# A nanobody against ribosomal protein eL31

This site poses a mixed chemical problem: hydrophobic side chains on a strand and nearby helices lie among arginines and lysines, so a binder must cover nonpolar surface while accommodating positive charge. The target is the large ribosomal subunit protein eL31 from the TACK group of archaea. Every structure and outcome here is computed, and nothing is measured.

Target sequence: MAEERKIFLRLGRIVREKYPRRRRAAGEVRTIRRIVARIMKIDQEKVKIDPLLNEIIWSRGNNPPRRLRISVEYDEEEGLATVKPLFE

Starting nanobody: DVQLVESGGGLVQAGGSLRVSCAASGRTDSVALYGWFRQAPGKEREFVAAIITEDGSTYYADSVKGRFTISRDSAKNTVYLQMNSLKPEDTAVYYCAASLYVVYGEIPNSEFYNYWGQGTQVTVSS

Structure prediction before any mutation:
């Protein structure tokens, strides 16, 4: 049975202070993966970022979104969490 | 990171009022949720109230609804808990907590809060 959680993240300063400008998009993806792994209590390697979410983060160059709403779907059979953008 | 310092605790008579404060510093612009928890001697820490920074929505434990009010002054990075109609069973150490995320439809249990203060004692005498 898949479980879905809808999450609001505030990422702006944390990503900008930890990653140089050219690595902010990649850093934001890494940060999201870490947070979701903690919430779901799984290894980061079991967190899959949906291609659409990845595109949204990278589409603004090295100025990724400071606020982000996501949907996390957990597949108990595979032990995987899939992270998708959440549109209101 | 985020530092939280509570203040305003003390001794108050049953039926009285008290306001506790939580001063936040550090990366406060990354806080999505502030919460108040309390722990009475010999009991587990329990949820009291929470406020979402994005829209100001508030949540309360059933035991405090109608008596306690959580609020936030974003200019001062301070969260308040106004406690009215206090009862002896409200006696506890009150902790401020902060989280970098909000799970919609849920109040995360204590393990989901990233930062905690050291607490302030509130004692309600009969």

Numbering runs sequentially along each chain, with no antibody scheme. Each trial makes replacements in the template, the best binder so far.

## 1. Position 31

Val31 to Tyr, in CDR1, is predicted to help binding, and the variant becomes the template. Valine grazes target Arg10, while tyrosine also brushes target Arg13. Binder Ser30 settles against that arginine, and binder Arg27 loses its salt bridge to target Glu17. These shifts do not clearly explain the gain.

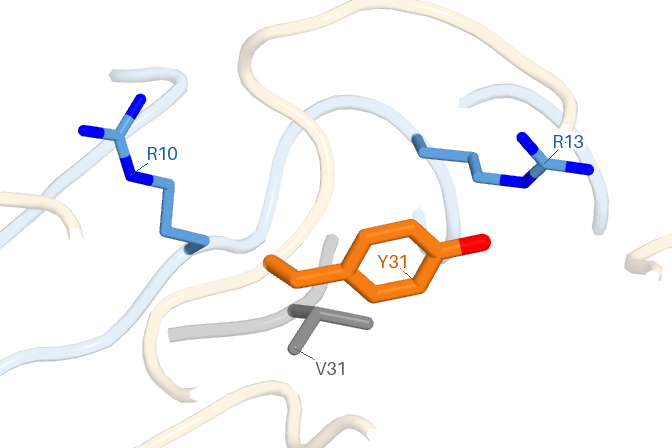
Val31 to Tyr beside target Arg10 and Arg13, with the old side chain gray, the new one orange and target residues blue. Here and below, any dashes link polar atoms that lie close in one sampled model; the discussion ignores those that don't recur across predictions.

## 2. Positions 31, 99 and 112

The binder bearing Tyr31 to Val, Ser99 to Gly and Phe112 to Tyr is predicted to fall far below the template. CDR1 returns toward its starting contacts. In CDR3, Tyr112 gains a hydrogen bond to target Arg5, and position 99 makes no lasting contact either way. Undoing trial 1 probably explains part of the loss.

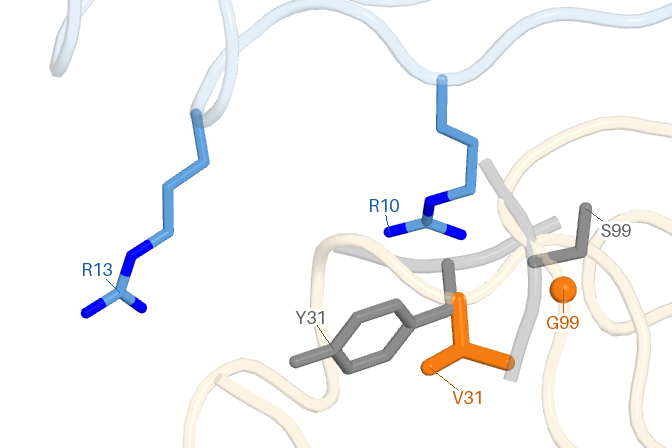
Tyr31 to Val and Ser99 to Gly, with target Arg10 and Arg13.

## 3. Positions 101 and 104

The variant with Tyr101 to Asp and Tyr104 to Arg, modelled with the target, is seemingly a far weaker binder, and its placement is uncertain. In the template's CDR3, Tyr101 lies against target Ile7, Leu9, Ile35 and Ile39, while Tyr104 covers target Lys6, Ile7 and Phe8. Aspartate would be costly to bury in that hydrophobic patch, and arginine would approach target Arg69. Either could be responsible.

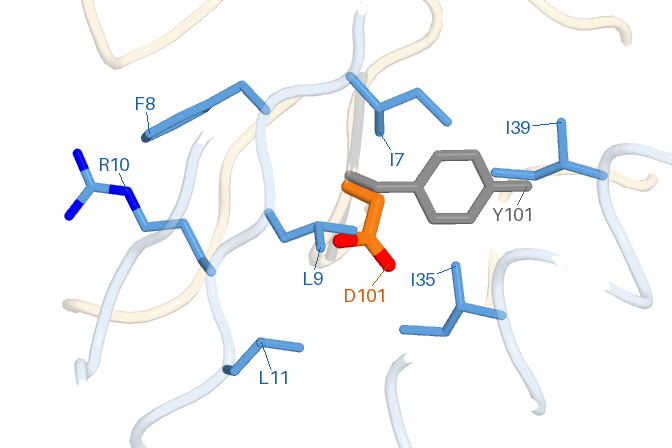
Tyr101 to Asp, laid onto the earlier pose, near target Ile7, Leu9, Ile35 and Ile39.

## 4. Positions 100 and 104

Leu100 to Gln with Tyr104 to Glu seems not to matter for predicted binding, and the template stands. Gln100 keeps the backbone hydrogen bond to target Arg10 and adds contact with target Ile14. Glu104 keeps the backbone bond to target Lys6 but gives up the tyrosine's contacts with target Ile7, Phe8 and Arg69. Gains and losses may cancel, or the backbone pairing may matter most.

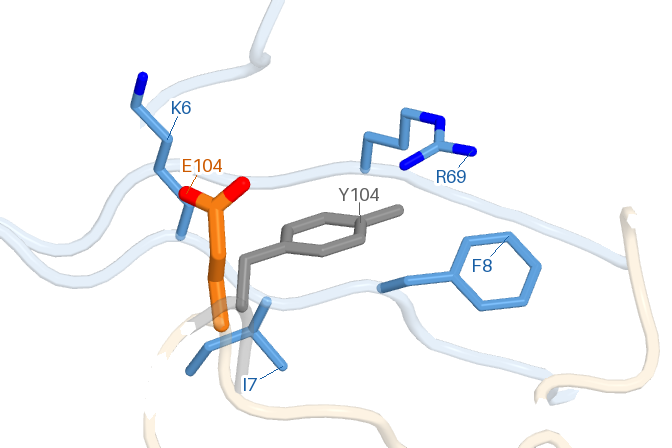
Tyr104 to Glu beside target Lys6, Ile7, Phe8 and Arg69.

## 5. Positions 54 and 101

The binder bearing Glu54 to Asp and Tyr101 to Phe is predicted to outperform the template and succeeds it. In CDR2, Asp54 retains the contact with target Phe8 and the salt bridge to target Arg69. Phe101 covers the same hydrophobic patch as tyrosine. Binder Thr53 gains a hydrogen bond to target Arg10, and binder Phe112 meets target Ile39. The fit may be closer, but neither replacement can be credited alone.

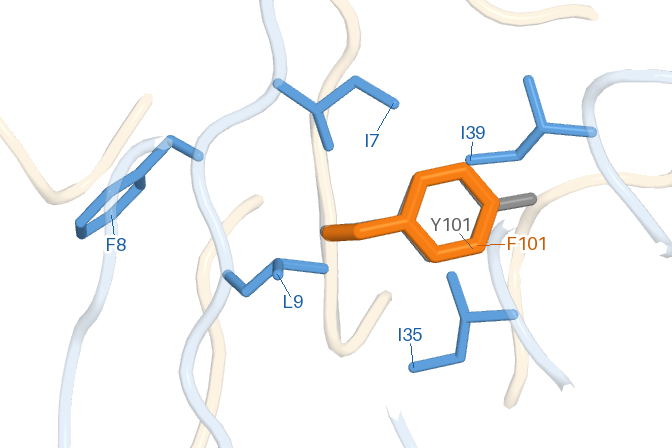
Tyr101 to Phe among target Ile7, Phe8, Leu9, Ile35 and Ile39.

## 6. Positions 27, 29 and 54

The variant with Arg27 to Gly, Asp29 to Trp and Asp54 to Thr is seemingly a weaker binder in the modelled complex. Glycine removes a positive charge near target Arg66, and Trp29 makes a backbone hydrogen bond to target Arg10. Thr54, however, cannot form the salt bridge to target Arg69, a plausible cost on this basic surface.

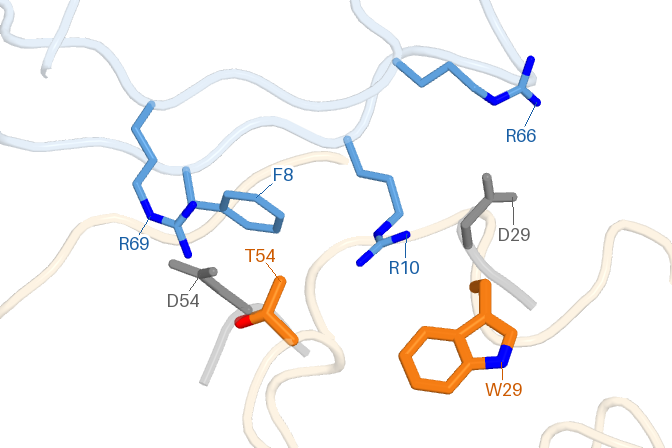
Asp54 to Thr and Asp29 to Trp, with target Phe8, Arg10, Arg66 and Arg69.

## 7. Positions 30 and 104

Ser30 to Val with Tyr104 to Gln is expected to hurt binding. Position 30 loses its contact with target Arg13. Gln104 holds target Lys6 but, like glutamate in trial 4, leaves target Ile7, Phe8 and Arg69. Since that earlier variant held level, losing the ring may not be the whole explanation.

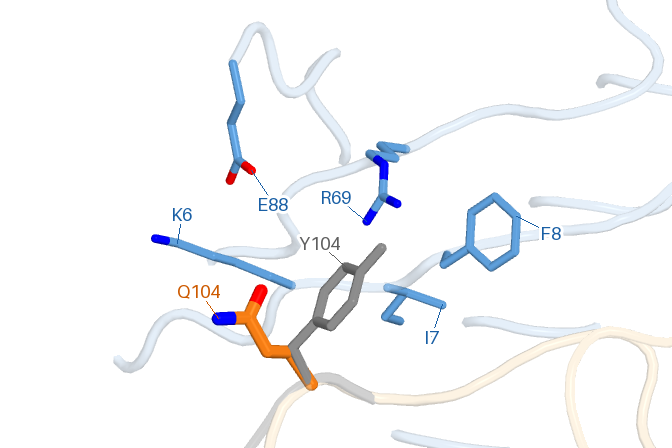
Tyr104 to Gln near target Lys6, Ile7, Phe8 and Arg69.

## 8. Positions 32, 54 and 101

The binder bearing Ala32 to Leu, Asp54 to Glu and Phe101 to Tyr is predicted to underperform the template by a wide margin. Ala32, in CDR1, sits against target Phe8 and Arg10, and leucine reaches target Leu9 as well. Glu54 trades target Arg69 for Arg10 and Arg67, while Tyr101 keeps the patch. Crowding at 32 may compound the reversal of trial 5.

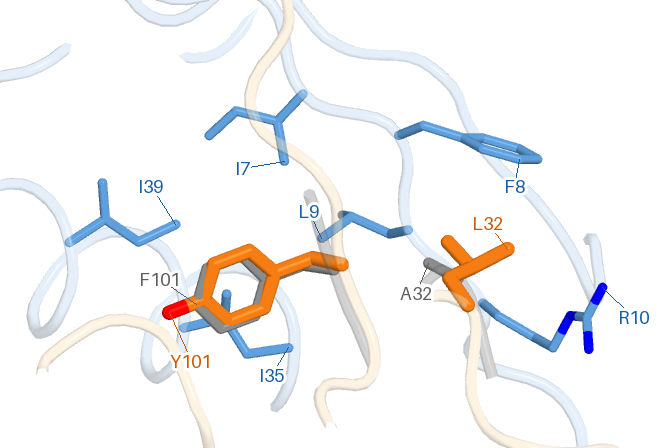
Phe101 to Tyr and Ala32 to Leu, with target Phe8, Leu9, Arg10, Ile35 and Ile39.

## 9. Positions 30 and 32

The variant with Ser30 to Phe and Ala32 to Phe is modelled as a far weaker binder, with no reliable docking arrangement. Both original side chains are small and already touch the target, Ser30 at Arg13 and Ala32 at Phe8 and Arg10. There may be too little room for the rings.

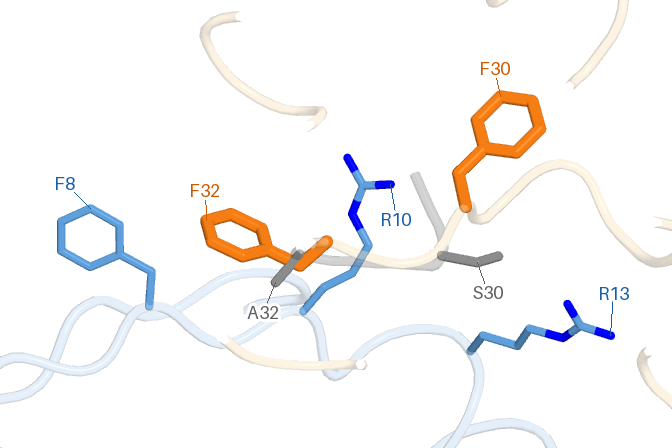
Ala32 to Phe and Ser30 to Phe, with target Phe8, Arg10 and Arg13.

## 10. Position 102

Val102 to Phe, in CDR3, makes no evident difference to predicted binding and is not kept. The backbone hydrogen bond to target Phe8 survives, although valine's packing against that residue is lost and binder Phe101 leaves target Leu9. This position appears to work largely through its main chain.

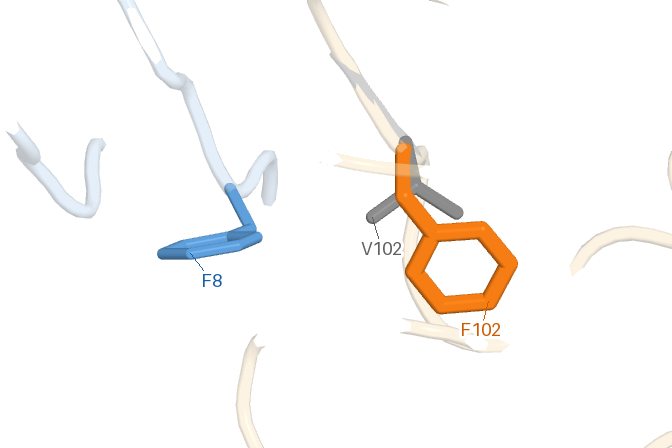
Val102 to Phe beside target Phe8.

## 11. Positions 54, 101 and 105

The binder bearing Asp54 to Glu, Phe101 to Tyr and Gly105 to Asn is predicted to trail the template. Glu54 forms salt bridges with target Arg10, Arg67 and Arg69, and CDR1 gains hydrogen bonds. Tyr101 keeps the patch, and position 105 stays clear of the target. The richer contacts do not explain the decline, which is consistent with undoing trial 5.

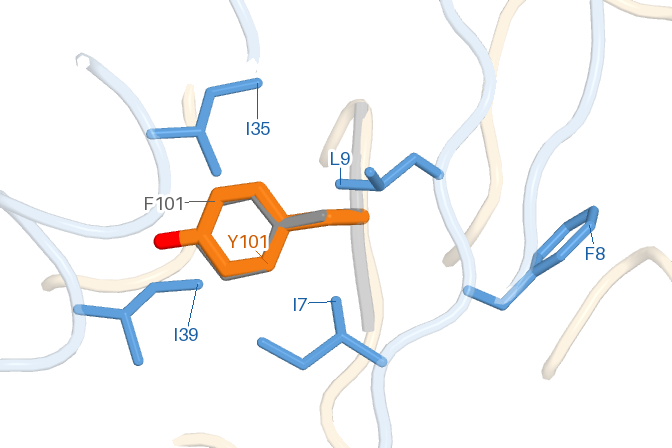
Phe101 to Tyr among target Ile7, Phe8, Leu9, Ile35 and Ile39.

## 12. Positions 27, 32 and 54

The variant with Arg27 to Glu, Ala32 to Val and Asp54 to Leu is seemingly a much weaker binder when modelled. Glu27 rests against target Arg13 without forming a salt bridge. Val32 loses target Arg10, and Leu54 keeps target Phe8 but forfeits the charge pairing with target Arg69. Both losses could contribute.

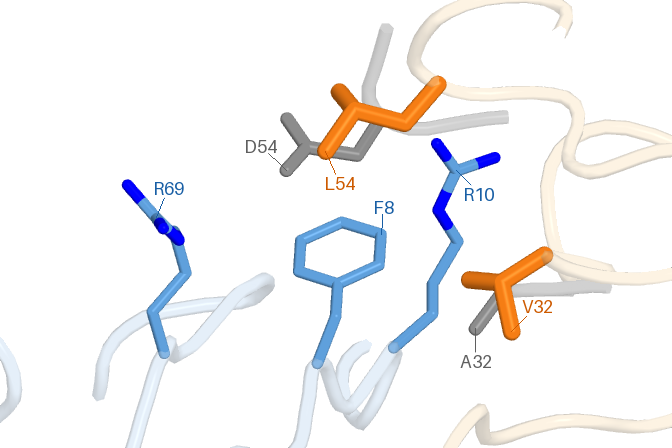
Ala32 to Val and Asp54 to Leu, with target Phe8, Arg10 and Arg69.

## 13. Positions 31 and 102

Tyr31 to His with Val102 to Thr is predicted to hurt binding. His31 no longer brushes target Arg13, while Thr102 preserves valine's contacts with target Phe8. Elsewhere, binder Thr53 loses its hydrogen bond to target Arg10, and binder Glu111 its salt bridge to target Lys41. Trial 1 makes the missing tyrosine a reasonable suspect.

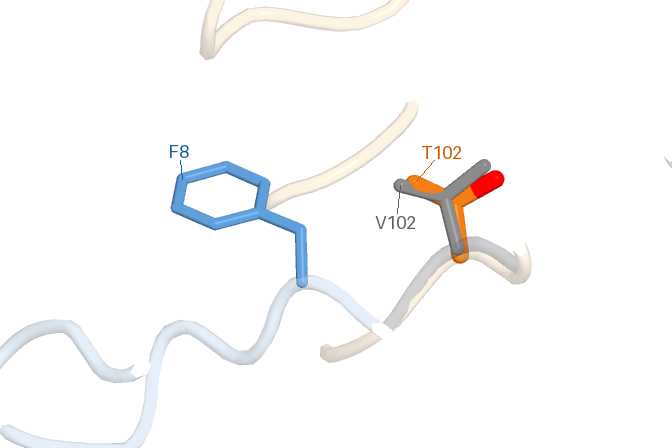
Val102 to Thr beside target Phe8.

## 14. Positions 29, 52 and 103

The binder bearing Asp29 to Gln, Ile52 to Tyr and Val103 to Trp is predicted to do far worse than the template and cannot be placed with confidence. Asp29 and Ile52 make only glancing contacts in the template, whereas Val103 nestles against target Ile7 and Ile39. Tryptophan may overfill that space, though the cause is not isolated.

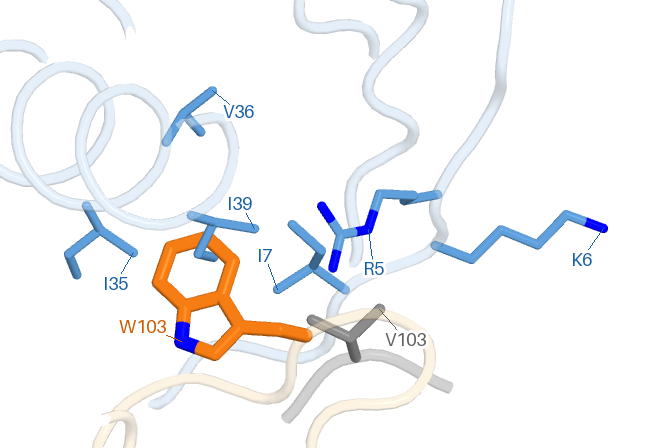
Val103 to Trp, laid onto the earlier pose, near target Ile7, Ile35, Val36 and Ile39.

## 15. Positions 30, 99 and 101

The variant with Ser30 to Glu, Ser99 to Gly and Phe101 to Tyr is seemingly a stronger binder in the modelled complex and becomes the template. Glu30 adds a salt bridge to the existing contact with target Arg13. Tyr101 leaves target Ile7 but keeps Leu9, Ile35 and Ile39, and hydrogen-bonds to target Arg38. Gly99 has no steady contact. The new salt bridge is an attractive explanation, since Gly99 and Tyr101 each also appear in poorer variants, but it is never tested alone.

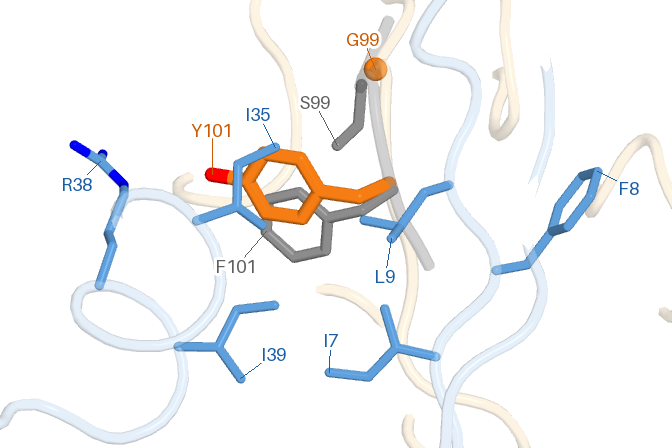
Phe101 to Tyr and Ser99 to Gly, with target Ile7, Leu9, Ile35, Arg38 and Ile39.

## 16. Positions 27, 53 and 115

Arg27 to Leu, Thr53 to Arg and Tyr115 to Ser are together expected to hurt binding greatly. Leu27 meets target Arg13, while position 115 loses its light touch there. Arg53 presses a positive charge against target Arg10, which is probably unfavorable. Binder Leu100 and Phe112 also leave target Ile14 and Ile39, respectively.

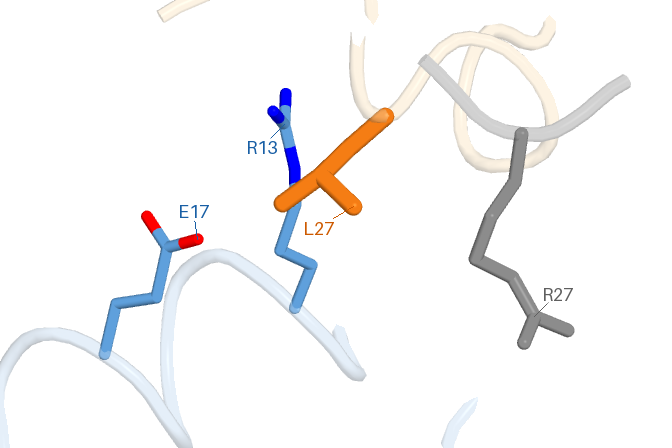
Arg27 to Leu, with the old binder laid onto the new pose, near target Arg13 and Glu17.

## 17. Position 106

The binder bearing Glu106 to Asp, in CDR3, is predicted to underperform the template. Glutamate forms a salt bridge with target Arg5, which aspartate only grazes. The charge is unchanged, so the shorter reach is the likely cause.

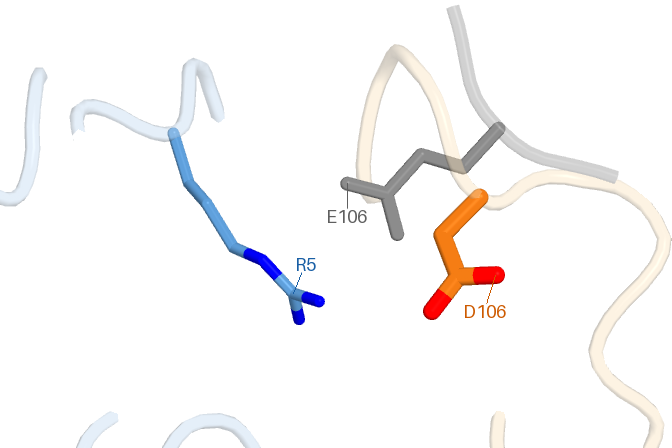
Glu106 to Asp beside target Arg5.

## The resulting design

The best design comes from trial 15. It is predicted to bind far better than the start, with a confidently modelled interface. It carries Ser30 to Glu, Val31 to Tyr, Glu54 to Asp and Ser99 to Gly, with position 101 back at tyrosine.

Final sequence: DVQLVESGGGLVQAGGSLRVSCAASGRTDEYALYGWFRQAPGKEREFVAAIITDDGSTYYADSVKGRFTISRDSAKNTVYLQMNSLKPEDTAVYYCAAGLYVVYGEIPNSEFYNYWGQGTQVTVSS

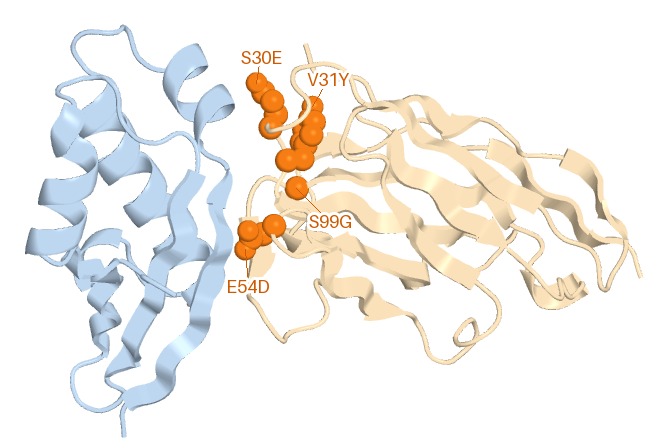
The whole final complex, with the target pale blue, the binder pale orange and side chains that differ from the start as orange spheres.

## What this target wants

The predictions favor a CDR3 whose backbone pairs with the target strand, joining binder positions 100, 102 and 104 to target Arg10, Phe8 and Lys6. These positions tolerate some side-chain variation. Position 101 suits tyrosine or phenylalanine against target Leu9, Ile35 and Ile39, supported by a compact Val103 and by Phe112.

Around this core, the predictions favor acids of suitable length: binder Glu30 for target Arg13, Asp54 for Arg69, Glu106 for Arg5 and Glu111 for Lys41. Tyrosine is preferred at 31 despite its light contact. Only the preferences at 31 and 106 rest on single replacements.

On the less certain evidence of combined replacements, the predictions argue against enlarging Ala32 or Val103, putting a charge at 101, removing the acid at 54, or placing arginine at 53 or 104, close to the target's own arginines.